User: The target is a DUF3630 family protein from the Alteromonas/Salinimonas group, or possibly one domain of it: MQQLNSETIRQALSSQSDIIQVQMALPATPLKTEQFIHELAQAGGFRASNIDWGADRCQAILTKQDISAVLCIEWLCEAIWIEPTGTTDLVQIWHAFGLR

The starting binder is an antibody Fv: VH: DVQLQESGPSLVKPSQTLSLTCSVTGDLVASDTWSWIRKFPGNRLEYMGYVDDDEDILYNPSLKSRISITRDTSKNQYYLDLNSVTTEDTATYYCANGPPKYWGQGTLVTVSA VL: DIVLTQSPATLSVTPGNSVSLSCRASQSIKGWFHWYQQKSHESPRLLIKYNAKLESGIPSRFRGRGRGTRFRLSINSVETEDFGMYFCQQETVTGSTFGGGTKLEIK

A model of the two together, with the target as the first chain:
Amino acid sequence: MQQLNSETIRQALSSQSDIIQVQMALPATPLKTEQFIHELAQAGGFRASNIDWGADRCQAILTKQDISAVLCIEWLCEAIWIEPTGTTDLVQIWHAFGLR
Amino acid sequence: DVQLQESGPSLVKPSQTLSLTCSVTGDLVASDTWSWIRKFPGNRLEYMGYVDDDEDILYNPSLKSRISITRDTSKNQYYLDLNSVTTEDTATYYCANGPPKYWGQGTLVTVSA
Amino acid sequence: DIVLTQSPATLSVTPGNSVSLSCRASQSIKGWFHWYQQKSHESPRLLIKYNAKLESGIPSRFRGRGRGTRFRLSINSVETEDFGMYFCQQETVTGSTFGGGTKLEIK
């Protein structure tokens, strides 16, 4: 039962325009998907909640104090990314993951 | 190109353990999710369970008391053990990877006295 | 625990016509949905994964769609090589199940 470490996650993040891309392999099973969501959230000090499955996608709400975001995973597009929500700036999320 | 091959006995007596081996080439057993599926007479498919790259296991609840899926990464193989078989376990057994994308040929196992 | 009900059990079609195969889940699928073809004396063949993603090497006349509890596999302009069994599969955090299958046969 191998857990993702925070440094691997931080190295996979890149800022693009108004999202943070997560350059990691897509989870191979539904169990791994939910585990990945919680491990990614934990790397930035977030709590993941409201995991919402579509047929080809999965989303979760990330919260930390006043910071909020949504994590998106889409298997058709083969993409993982984080979007700020509400009044949160992308920079706040970036800093929460320990990046400058 | 991934190839999977089931091997094991074609005849097993009731109450014994059915043991099958899946030999894998073209992929590493350590790096993927590996499943067992069986097809009963009458074309009904049953997903039996998987073992993944972290050795996490998911078993069909109806089989959970009798099934074991294990792997040996040094031999690039994974295994099915099904305990206490009855004639109702007669089926063609397939090994497969991923969402099952690559399937073995299947091996018919008959449970009979 | 999720039951997949495929209908019809048998579908007779003349080559060149289009068909749609149905798969209904006993509860909303919180996970993935796949379609397989199995011809006589062959292993199942993955056609469509993640509800709508066509697997490499599968002809574009196959199309999957659906969400929630209702899923369909369409075959536009059926060819003689398409006859055989078709199975749907769901995969969630609690496990995986297959539908009972639809036999596609020549009319």
């Amino acid at each position: 039962m191998q857990q993702l470490n925070s440094e691997t996650i931080r190295q996979a993040l890149s800022s693009q325009s108004d999202i943070i891309q997560v350059q990691m392999a897509l989870p191979a099973t539904p169990l791994k998907t939910e585990q990945f969501i919680h491990e990614l959230a934990q790397a930035g000090g977030f709590r993941a909640s409201n995991i919402d499955w579509g047929a080809d996608r999965c989303q979760a709400i990330l919260t930390k104090q006043d910071i909020s975001a949504v994590l998106c995973i889409e298997w058709l597009c083969e993409a993982i990314w984080i979007e700020p929500t509400g009044t949160t700036d992308l920079v706040q999320i970036w800093h929460a993951f320990g990046l400058r | 190109d991934v190839q999977l091959q089931e091997s094991g006995p074609s005849l097993v007596k009731p109450s014994q353990t059915l043991s099958l081996t899946c030999s894998v080439t073209g992929d590493l057993v350590a790096s993927d999710t590996w499943s067992w599926i069986r097809k009963f007479p009458g074309n009904r498919l049953e997903y039996m369970g998987y073992v993944d790259d972290d050795e996490d296991i998911l078993y069909n609840p109806s089989l959970k008391s009798r099934i074991s899926i294990t792997r040996d990464t040094s031999k690039n193989q994974y295994y099915l053990d099904l305990n206490s078989v009855t004639t109702e376990d007669t089926a063609t057994y397939y090994c497969a990877n991923g969402p099952p994308k690559y399937w073995g040929q299947g091996t018919l196992v008959t449970v009979s006295a | 625990d999720i039951v997949l009900t495929q209908s019809p059990a048998t579908l007779s079609v003349t080559p060149g016509n289009s068909v749609s195969l149905s798969c209904r889940a006993s509860q909303s699928i919180k996970g993935w949905f796949h379609w397989y073809q199995q011809k006589s004396h062959e292993s199942p063949r993955l056609l469509i994964k993640y509800n709508a993603k066509l697997e490499s090497g599968i002809p574009s006349r196959f199309r999957g769609r659906g969400r929630g509890t209702r899923f369909r596999l369409s075959i536009n302009s059926v060819e003689t090589e398409d006859f055989g069994m078709y199975f749907c599969q769901q995969e969630t955090v609690t496990g995986s199940t297959f539908g009972g299958g639809t036999k596609l046969e020549i009319k």

Where is the site?

Reply: It spans the target's N-terminus, a loop and helix from Pro27 to Gln35, and strand and loop residues around Trp53 and Trp75. Numbering is sequential along each chain, without an antibody scheme. All structures and outcomes here are computed predictions, with no binding measured.

User: Heavy-chain Asp54 touches target Met1 and forms a salt bridge with Lys32. Which way does Asp54→Ile move binding?

Reply: Downward, in the prediction. No reliable pose emerges, so the cause is uncertain, but a branched hydrocarbon may suit the charged lysine poorly. The starting design remains the template, the best so far.

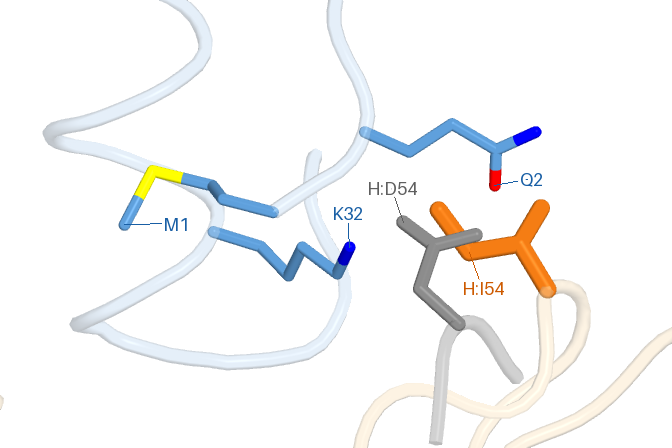
Heavy-chain Asp54→Ile near target Met1 and Lys32, with the old side chain gray, the new orange and target residues blue. Dashes in these pictures mark polar contacts in a single prediction; the discussion ignores those that don't recur across predictions.

User: Heavy-chain Asp56 rests against target Met1. Is Asp56→Asn likely to make the binder stickier?

Reply: Yes, it is predicted to be stickier, and this candidate becomes the template. The asparagine contacts target Leu31 instead, a hydrophobic neighbour that may prefer an uncharged partner.

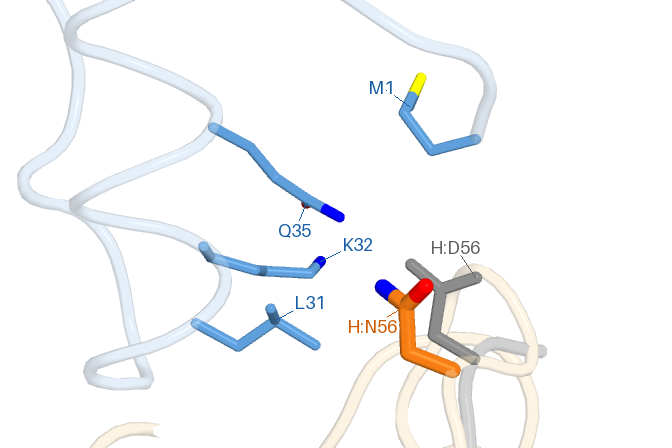
Heavy-chain Asp56→Asn near target Met1, Leu31 and Lys32.

User: Light-chain Lys30 contacts target Trp53, light-chain Gly31 grazes Trp53 through Ala55, and light-chain Tyr50 meets Asp56 and Trp75. How do Lys30→Gly, Gly31→Ala and Tyr50→Asp together affect complex formation?

Reply: It is predicted to be strongly disfavoured, with no dependable pose. Placing an acid beside target Asp56 may contribute, but the three effects cannot be separated.

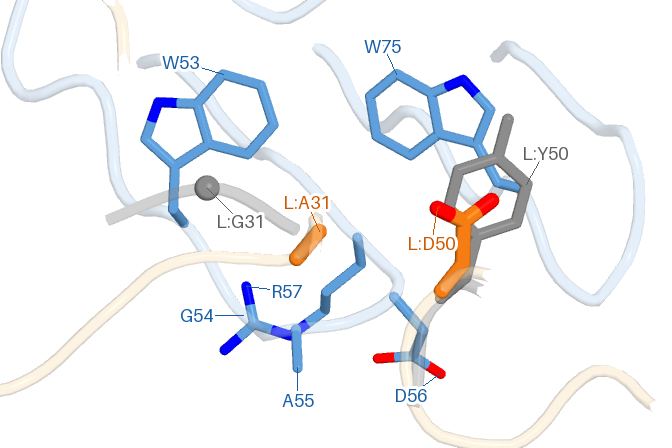
Light-chain Gly31→Ala and Tyr50→Asp, overlaid on the template's pose, near target Trp53, Asp56 and Trp75.

User: Light-chain Ile29 just brushes target Trp53. Does Ile29→Val bring stronger binding?

Reply: No, predicted binding roughly matches the template, which stays. Valine makes no lasting contact, suggesting the lost methyl group contributes little.

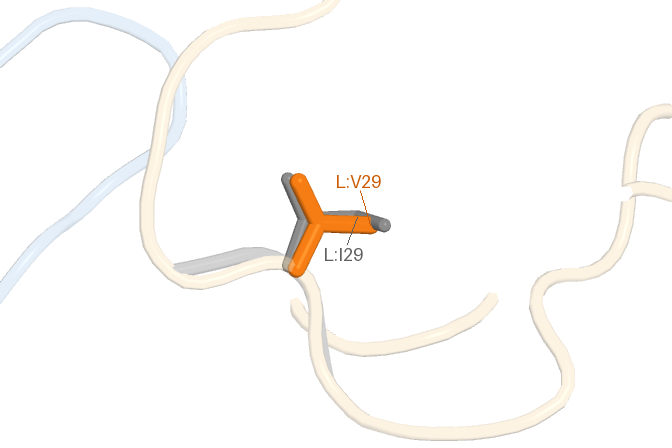
Light-chain Ile29→Val, with no target residue close enough to show.

User: Heavy-chain Asp52 and Asp53 both meet target Lys32, the latter through a salt bridge. Do Asp52→Thr and Asp53→Trp reduce affinity?

Reply: Yes, predicted affinity falls sharply, and no convincing pose remains. Lost charge pairing or the tryptophan's bulk could be responsible.

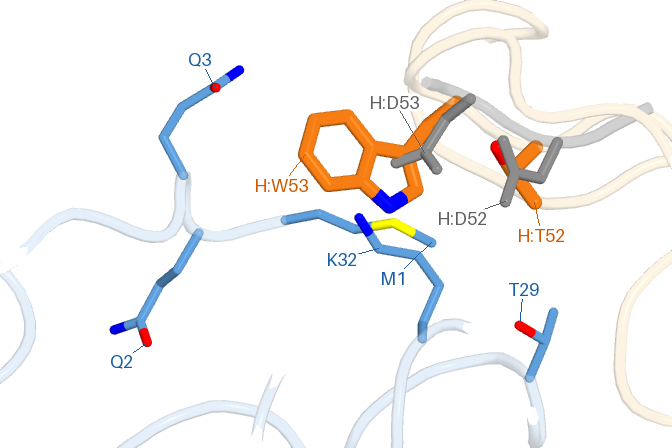
Heavy-chain Asp52→Thr and Asp53→Trp near target Met1, Thr29 and Lys32.

User: Heavy-chain Asp54 hydrogen-bonds to the target's Met1 backbone and pairs with Lys32, while light-chain Val93 touches target Pro30 and Glu34. Do Asp54→Ser and Val93→Tyr compromise recognition?

Reply: Yes, modelled recognition suffers. Serine offers target Lys32 only a hydrogen bond, while tyrosine keeps valine's contacts and adds target Leu31. Either the lost salt bridge or the larger ring may be costly.

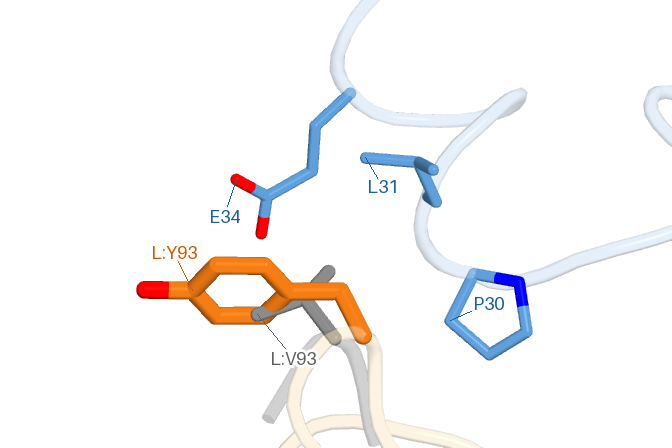
Light-chain Val93→Tyr near target Pro30, Leu31 and Glu34.

User: Light-chain Tyr50 lies against target Asp56 and Trp75. Which way does binding go with Tyr50→Ser?

Reply: Predicted binding deteriorates. Serine still reaches Asp56 but loses Trp75, which probably favours an aromatic partner.

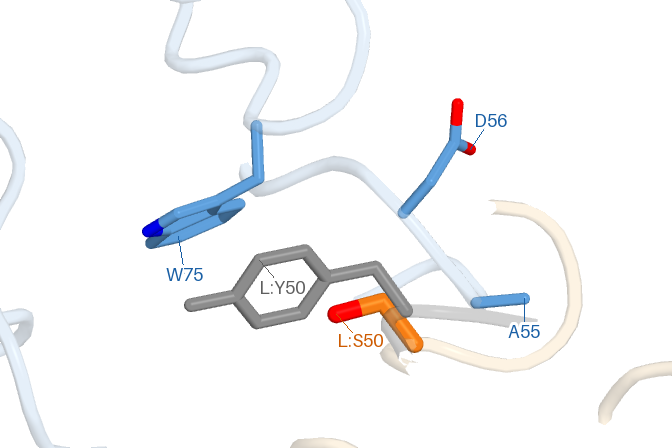
Light-chain Tyr50→Ser near target Asp56 and Trp75.

User: Light-chain Lys30 and Asn51 touch target Trp53 and Ala55, respectively. Do Lys30→Val and Asn51→Leu make the binder stickier?

Reply: No, binding is expected to stay about level, so the template stands. Both contacts persist, suggesting that aliphatic side chains can supply similar packing.

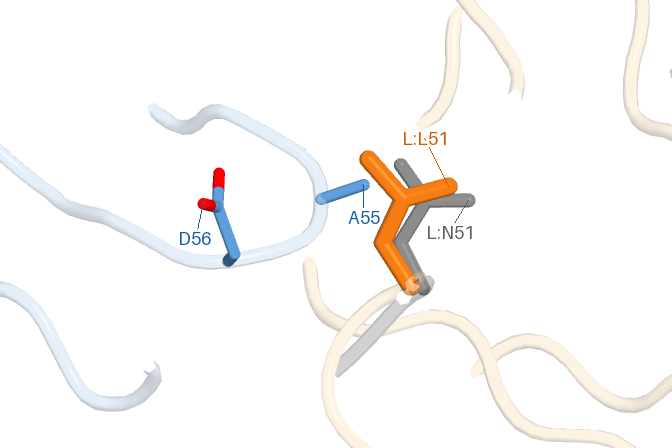
Light-chain Asn51→Leu near target Ala55 and Asp56.

User: Heavy-chain Asn56 contacts target Leu31, and light-chain Lys53 touches target Leu76 and salt-bridges Glu78. What do Asn56→Ile and Lys53→Pro do to complex formation?

Reply: It is predicted to be favoured, and both enter the template. Isoleucine lies against target Lys32, proline makes no stable contact, and light-chain Tyr50 picks up target Leu76. Packing along the target lysine's hydrocarbon stem may help, though neither substitution is isolated.

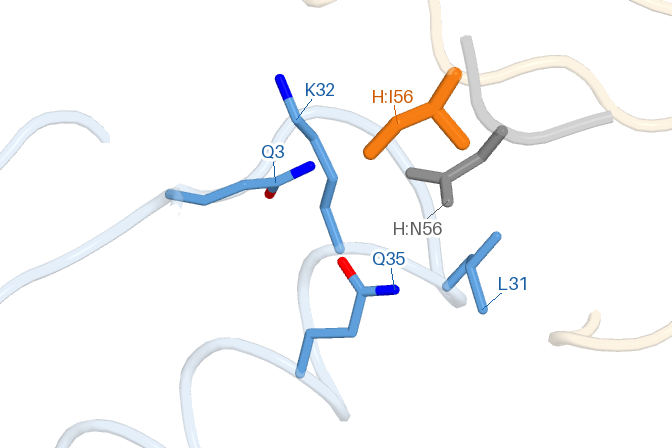
Heavy-chain Asn56→Ile near target Leu31, Lys32 and Gln35.

User: Heavy-chain Ile56 now meets target Lys32, and light-chain Lys30 meets target Trp53. Do Ile56→Asn and Lys30→Asn strengthen binding?

Reply: No, computed binding weakens greatly. Heavy-chain Asn56 returns to target Leu31, and light-chain Asn30 retains Trp53. Heavy-chain Asp52 loses its salt bridge, so a looser hold on target Lys32 may be part of the cause.

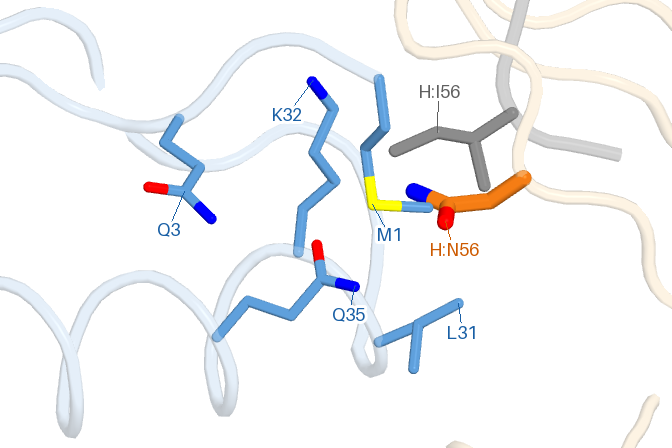
Heavy-chain Ile56→Asn near target Leu31 and Lys32.

User: Light-chain Trp32 contacts target Ala28, Thr29, Pro30, Trp53 and Trp75, while light-chain Asn51 and Pro53 have no regular partner. Do Trp32→Phe, Asn51→Phe and Pro53→Lys reduce affinity?

Reply: No, predicted affinity increases, and all three join the template. Light-chain Phe32 keeps those contacts, light-chain Phe51 reaches target Ala55 and Asp56, and the restored lysine regains target Leu76 and the Glu78 salt bridge. Any of these could contribute.

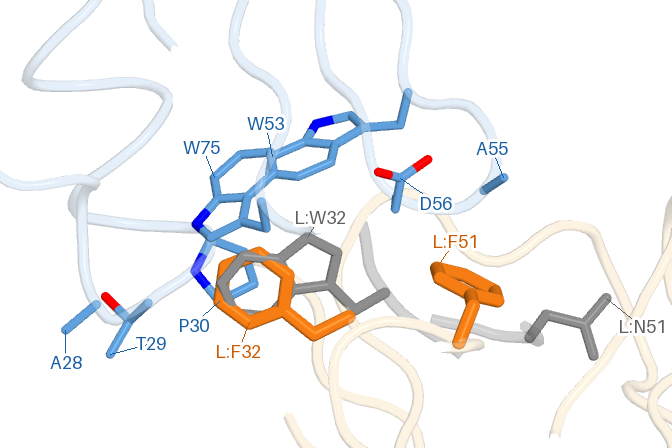
Light-chain Trp32→Phe and Asn51→Phe near target Pro30, Trp53, Ala55 and Trp75.

User: Heavy-chain Tyr50 rests on target Thr29. Does Tyr50→Thr compromise recognition?

Reply: No, modelled recognition is essentially unaffected. Threonine loses the contact, which therefore seems dispensable. The template keeps tyrosine.

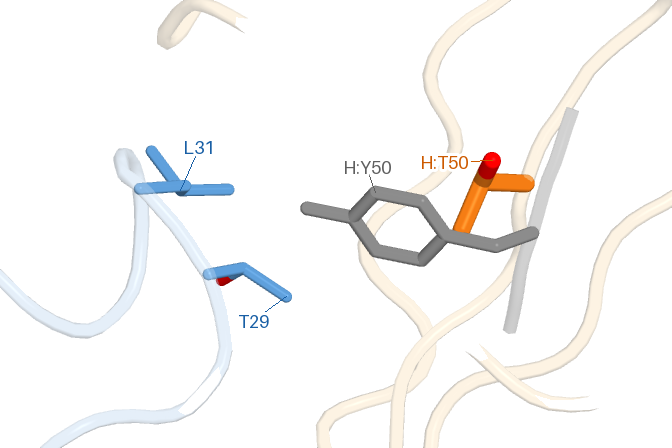
Heavy-chain Tyr50→Thr near target Thr29 and Leu31.

User: Heavy-chain Asp52 and Asp54 both salt-bridge target Lys32, and the latter touches Met1. Which way do Asp52→Pro and Asp54→Ser shift binding?

Reply: Neither way appreciably, by prediction, so the template stays. Proline has no persistent contact and serine keeps only Met1. Heavy-chain Thr33 and Tyr50 gain hydrogen bonds to target Lys32 and Thr29, respectively, perhaps offsetting the lost salt bridges.

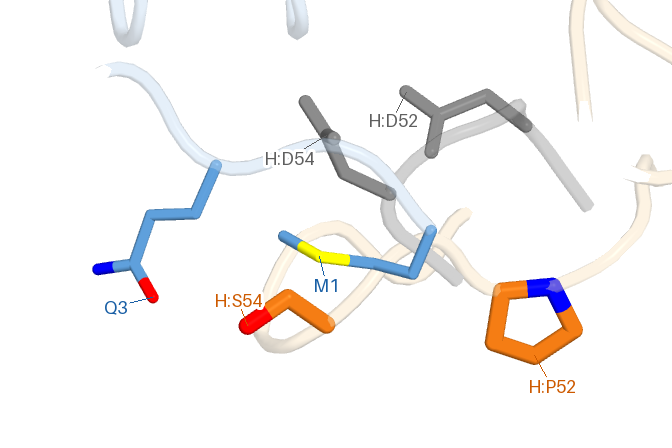
Heavy-chain Asp52→Pro and Asp54→Ser near target Met1 and Gln3, with the template overlaid on the new pose.

User: Light-chain Gly31 skims target Pro30, Trp53 and Ala55. Is Gly31→Ile likely to be stickier?

Reply: No, it is predicted to be far less sticky. Isoleucine reaches target Asp56 and Trp75, but light-chain Phe51 and Lys53 lose target Ala55 and Leu76. The added bulk probably pushes the binder out of position.

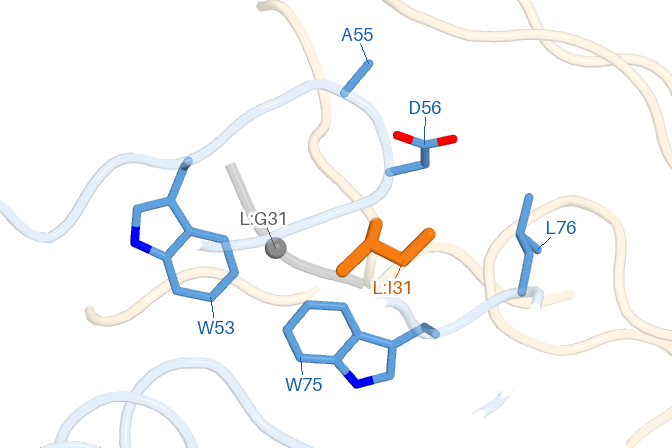
Light-chain Gly31→Ile near target Asp56 and Trp75, with the template overlaid on the new pose.

User: Light-chain Phe32 sits among target Ala28 through Pro30, Trp53 and Trp75. How does Phe32→Trp affect complex formation?

Reply: It is predicted to be disfavoured. Tryptophan touches the same residues, but light-chain Phe51 loses target Asp56 and light-chain Lys53 loses its salt bridge. This lone reversal suggests that the smaller ring fits this template better.

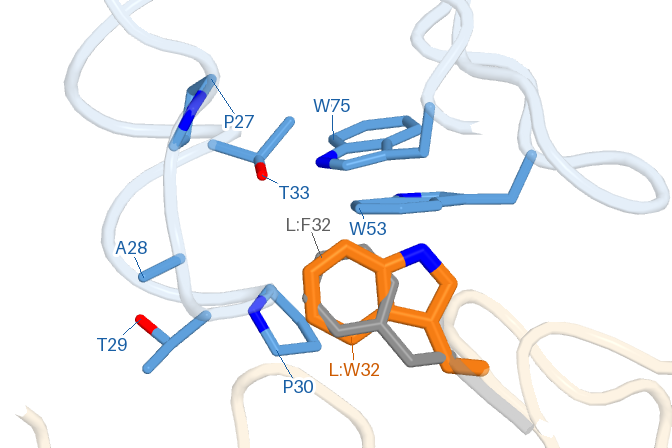
Light-chain Phe32→Trp near target Pro30, Trp53 and Trp75.

User: Light-chain Tyr50 and Glu91 contact target Trp75 and Pro30, respectively. Do Tyr50→Phe and Glu91→Val bring stronger binding?

Reply: No, computed binding is about equal, and the template is retained. Both contacts survive, so packing seems to matter more than the hydroxyl or the charge.

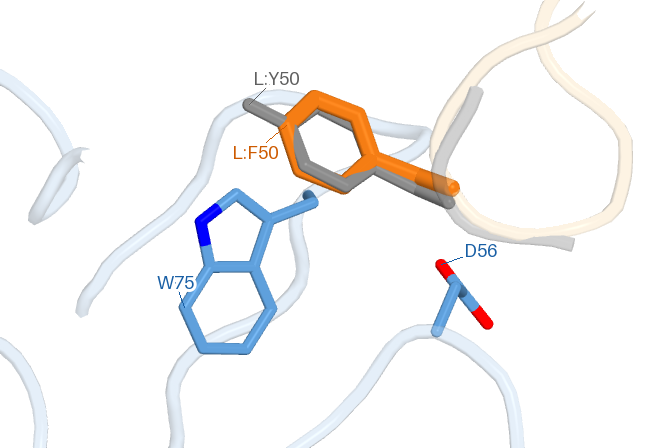
Light-chain Tyr50→Phe near target Asp56 and Trp75.

User: Light-chain Ile29 grazes target Trp53, and light-chain Phe32 nestles among target Ala28 through Pro30, Trp53 and Trp75. Do Ile29→Arg and Phe32→Asp reduce affinity?

Reply: Yes, predicted affinity drops steeply, without a trustworthy pose. A carboxylate probably suits this largely hydrophobic patch badly, though the arginine could also disturb the binder's loop.

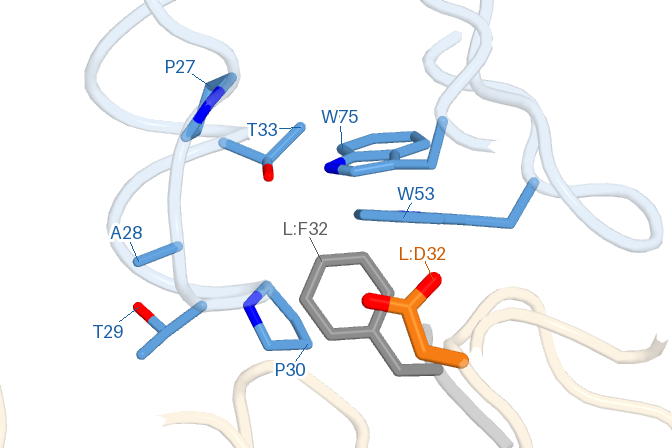
Light-chain Phe32→Asp, overlaid on the template's pose, near target Pro30, Trp53 and Trp75.

User: Heavy-chain Tyr50 touches target Thr29, and heavy-chain Leu58 brushes target Leu31. Do Tyr50→Asn and Leu58→Tyr compromise recognition?

Reply: Yes, predicted recognition is poorer. Neither new residue holds a contact, but threonine at heavy-chain position 50 also gives up target Thr29 without evident cost, so the contacts do not explain this decline.

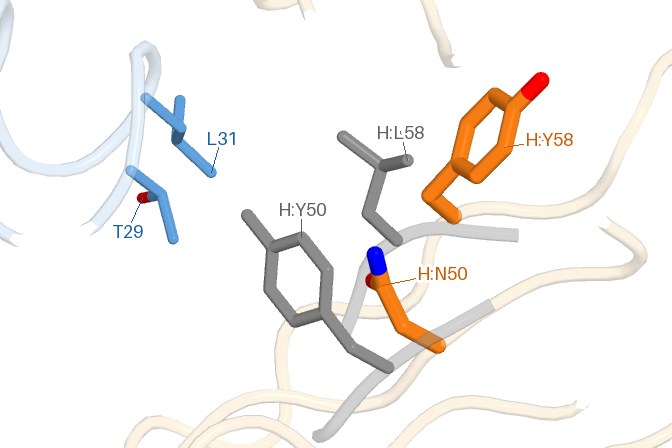
Heavy-chain Tyr50→Asn and Leu58→Tyr near target Thr29 and Leu31.

User: Which candidate is best overall?

Reply: The one carrying heavy-chain Asp56→Ile with light-chain Trp32→Phe and Asn51→Phe: VH: DVQLQESGPSLVKPSQTLSLTCSVTGDLVASDTWSWIRKFPGNRLEYMGYVDDDEIILYNPSLKSRISITRDTSKNQYYLDLNSVTTEDTATYYCANGPPKYWGQGTLVTVSA VL: DIVLTQSPATLSVTPGNSVSLSCRASQSIKGFFHWYQQKSHESPRLLIKYFAKLESGIPSRFRGRGRGTRFRLSINSVETEDFGMYFCQQETVTGSTFGGGTKLEIK

It is predicted to bind far better than the starting design, with moderate confidence in its interface.

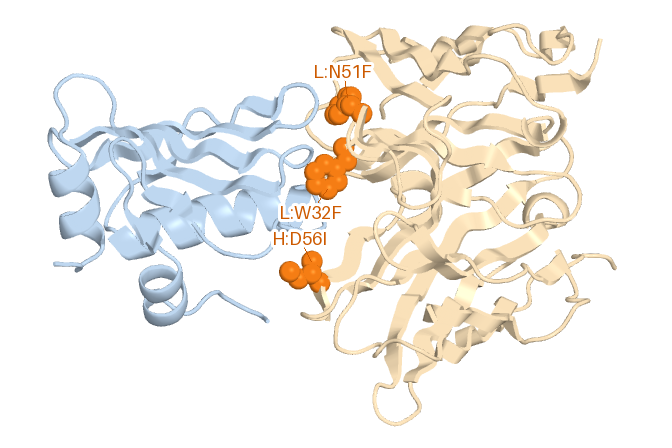
The final complex, with the target pale blue, the binder pale orange and side chains that differ from the start as orange spheres.

User: What does this target want from a binder?

Reply: The predictions favour aromatic rings against the patch formed by target Pro30, Trp53 and Trp75. Light-chain position 32 is central, with phenylalanine preferred to tryptophan, and light-chain position 50 does best with tyrosine or phenylalanine. Light-chain Gly31 seems to leave room for that fit. Light-chain Phe51 and Lys53 extend the interface to target Ala55, Asp56, Leu76 and Glu78, although their individual contributions are unresolved.

Around target Lys32, the predictions favour the acidic heavy-chain loop of Asp52, Asp53 and Asp54, though the outer two can be replaced together by proline and serine. Heavy-chain position 56 does better without its acid, and the best design has isoleucine there.

They argue against isoleucine at heavy-chain position 54, bulk at light-chain position 31 and removing the ring at light-chain position 50. Acids at light-chain positions 32 or 50 and tryptophan at heavy-chain position 53 also look risky, although that evidence comes only from combined substitutions.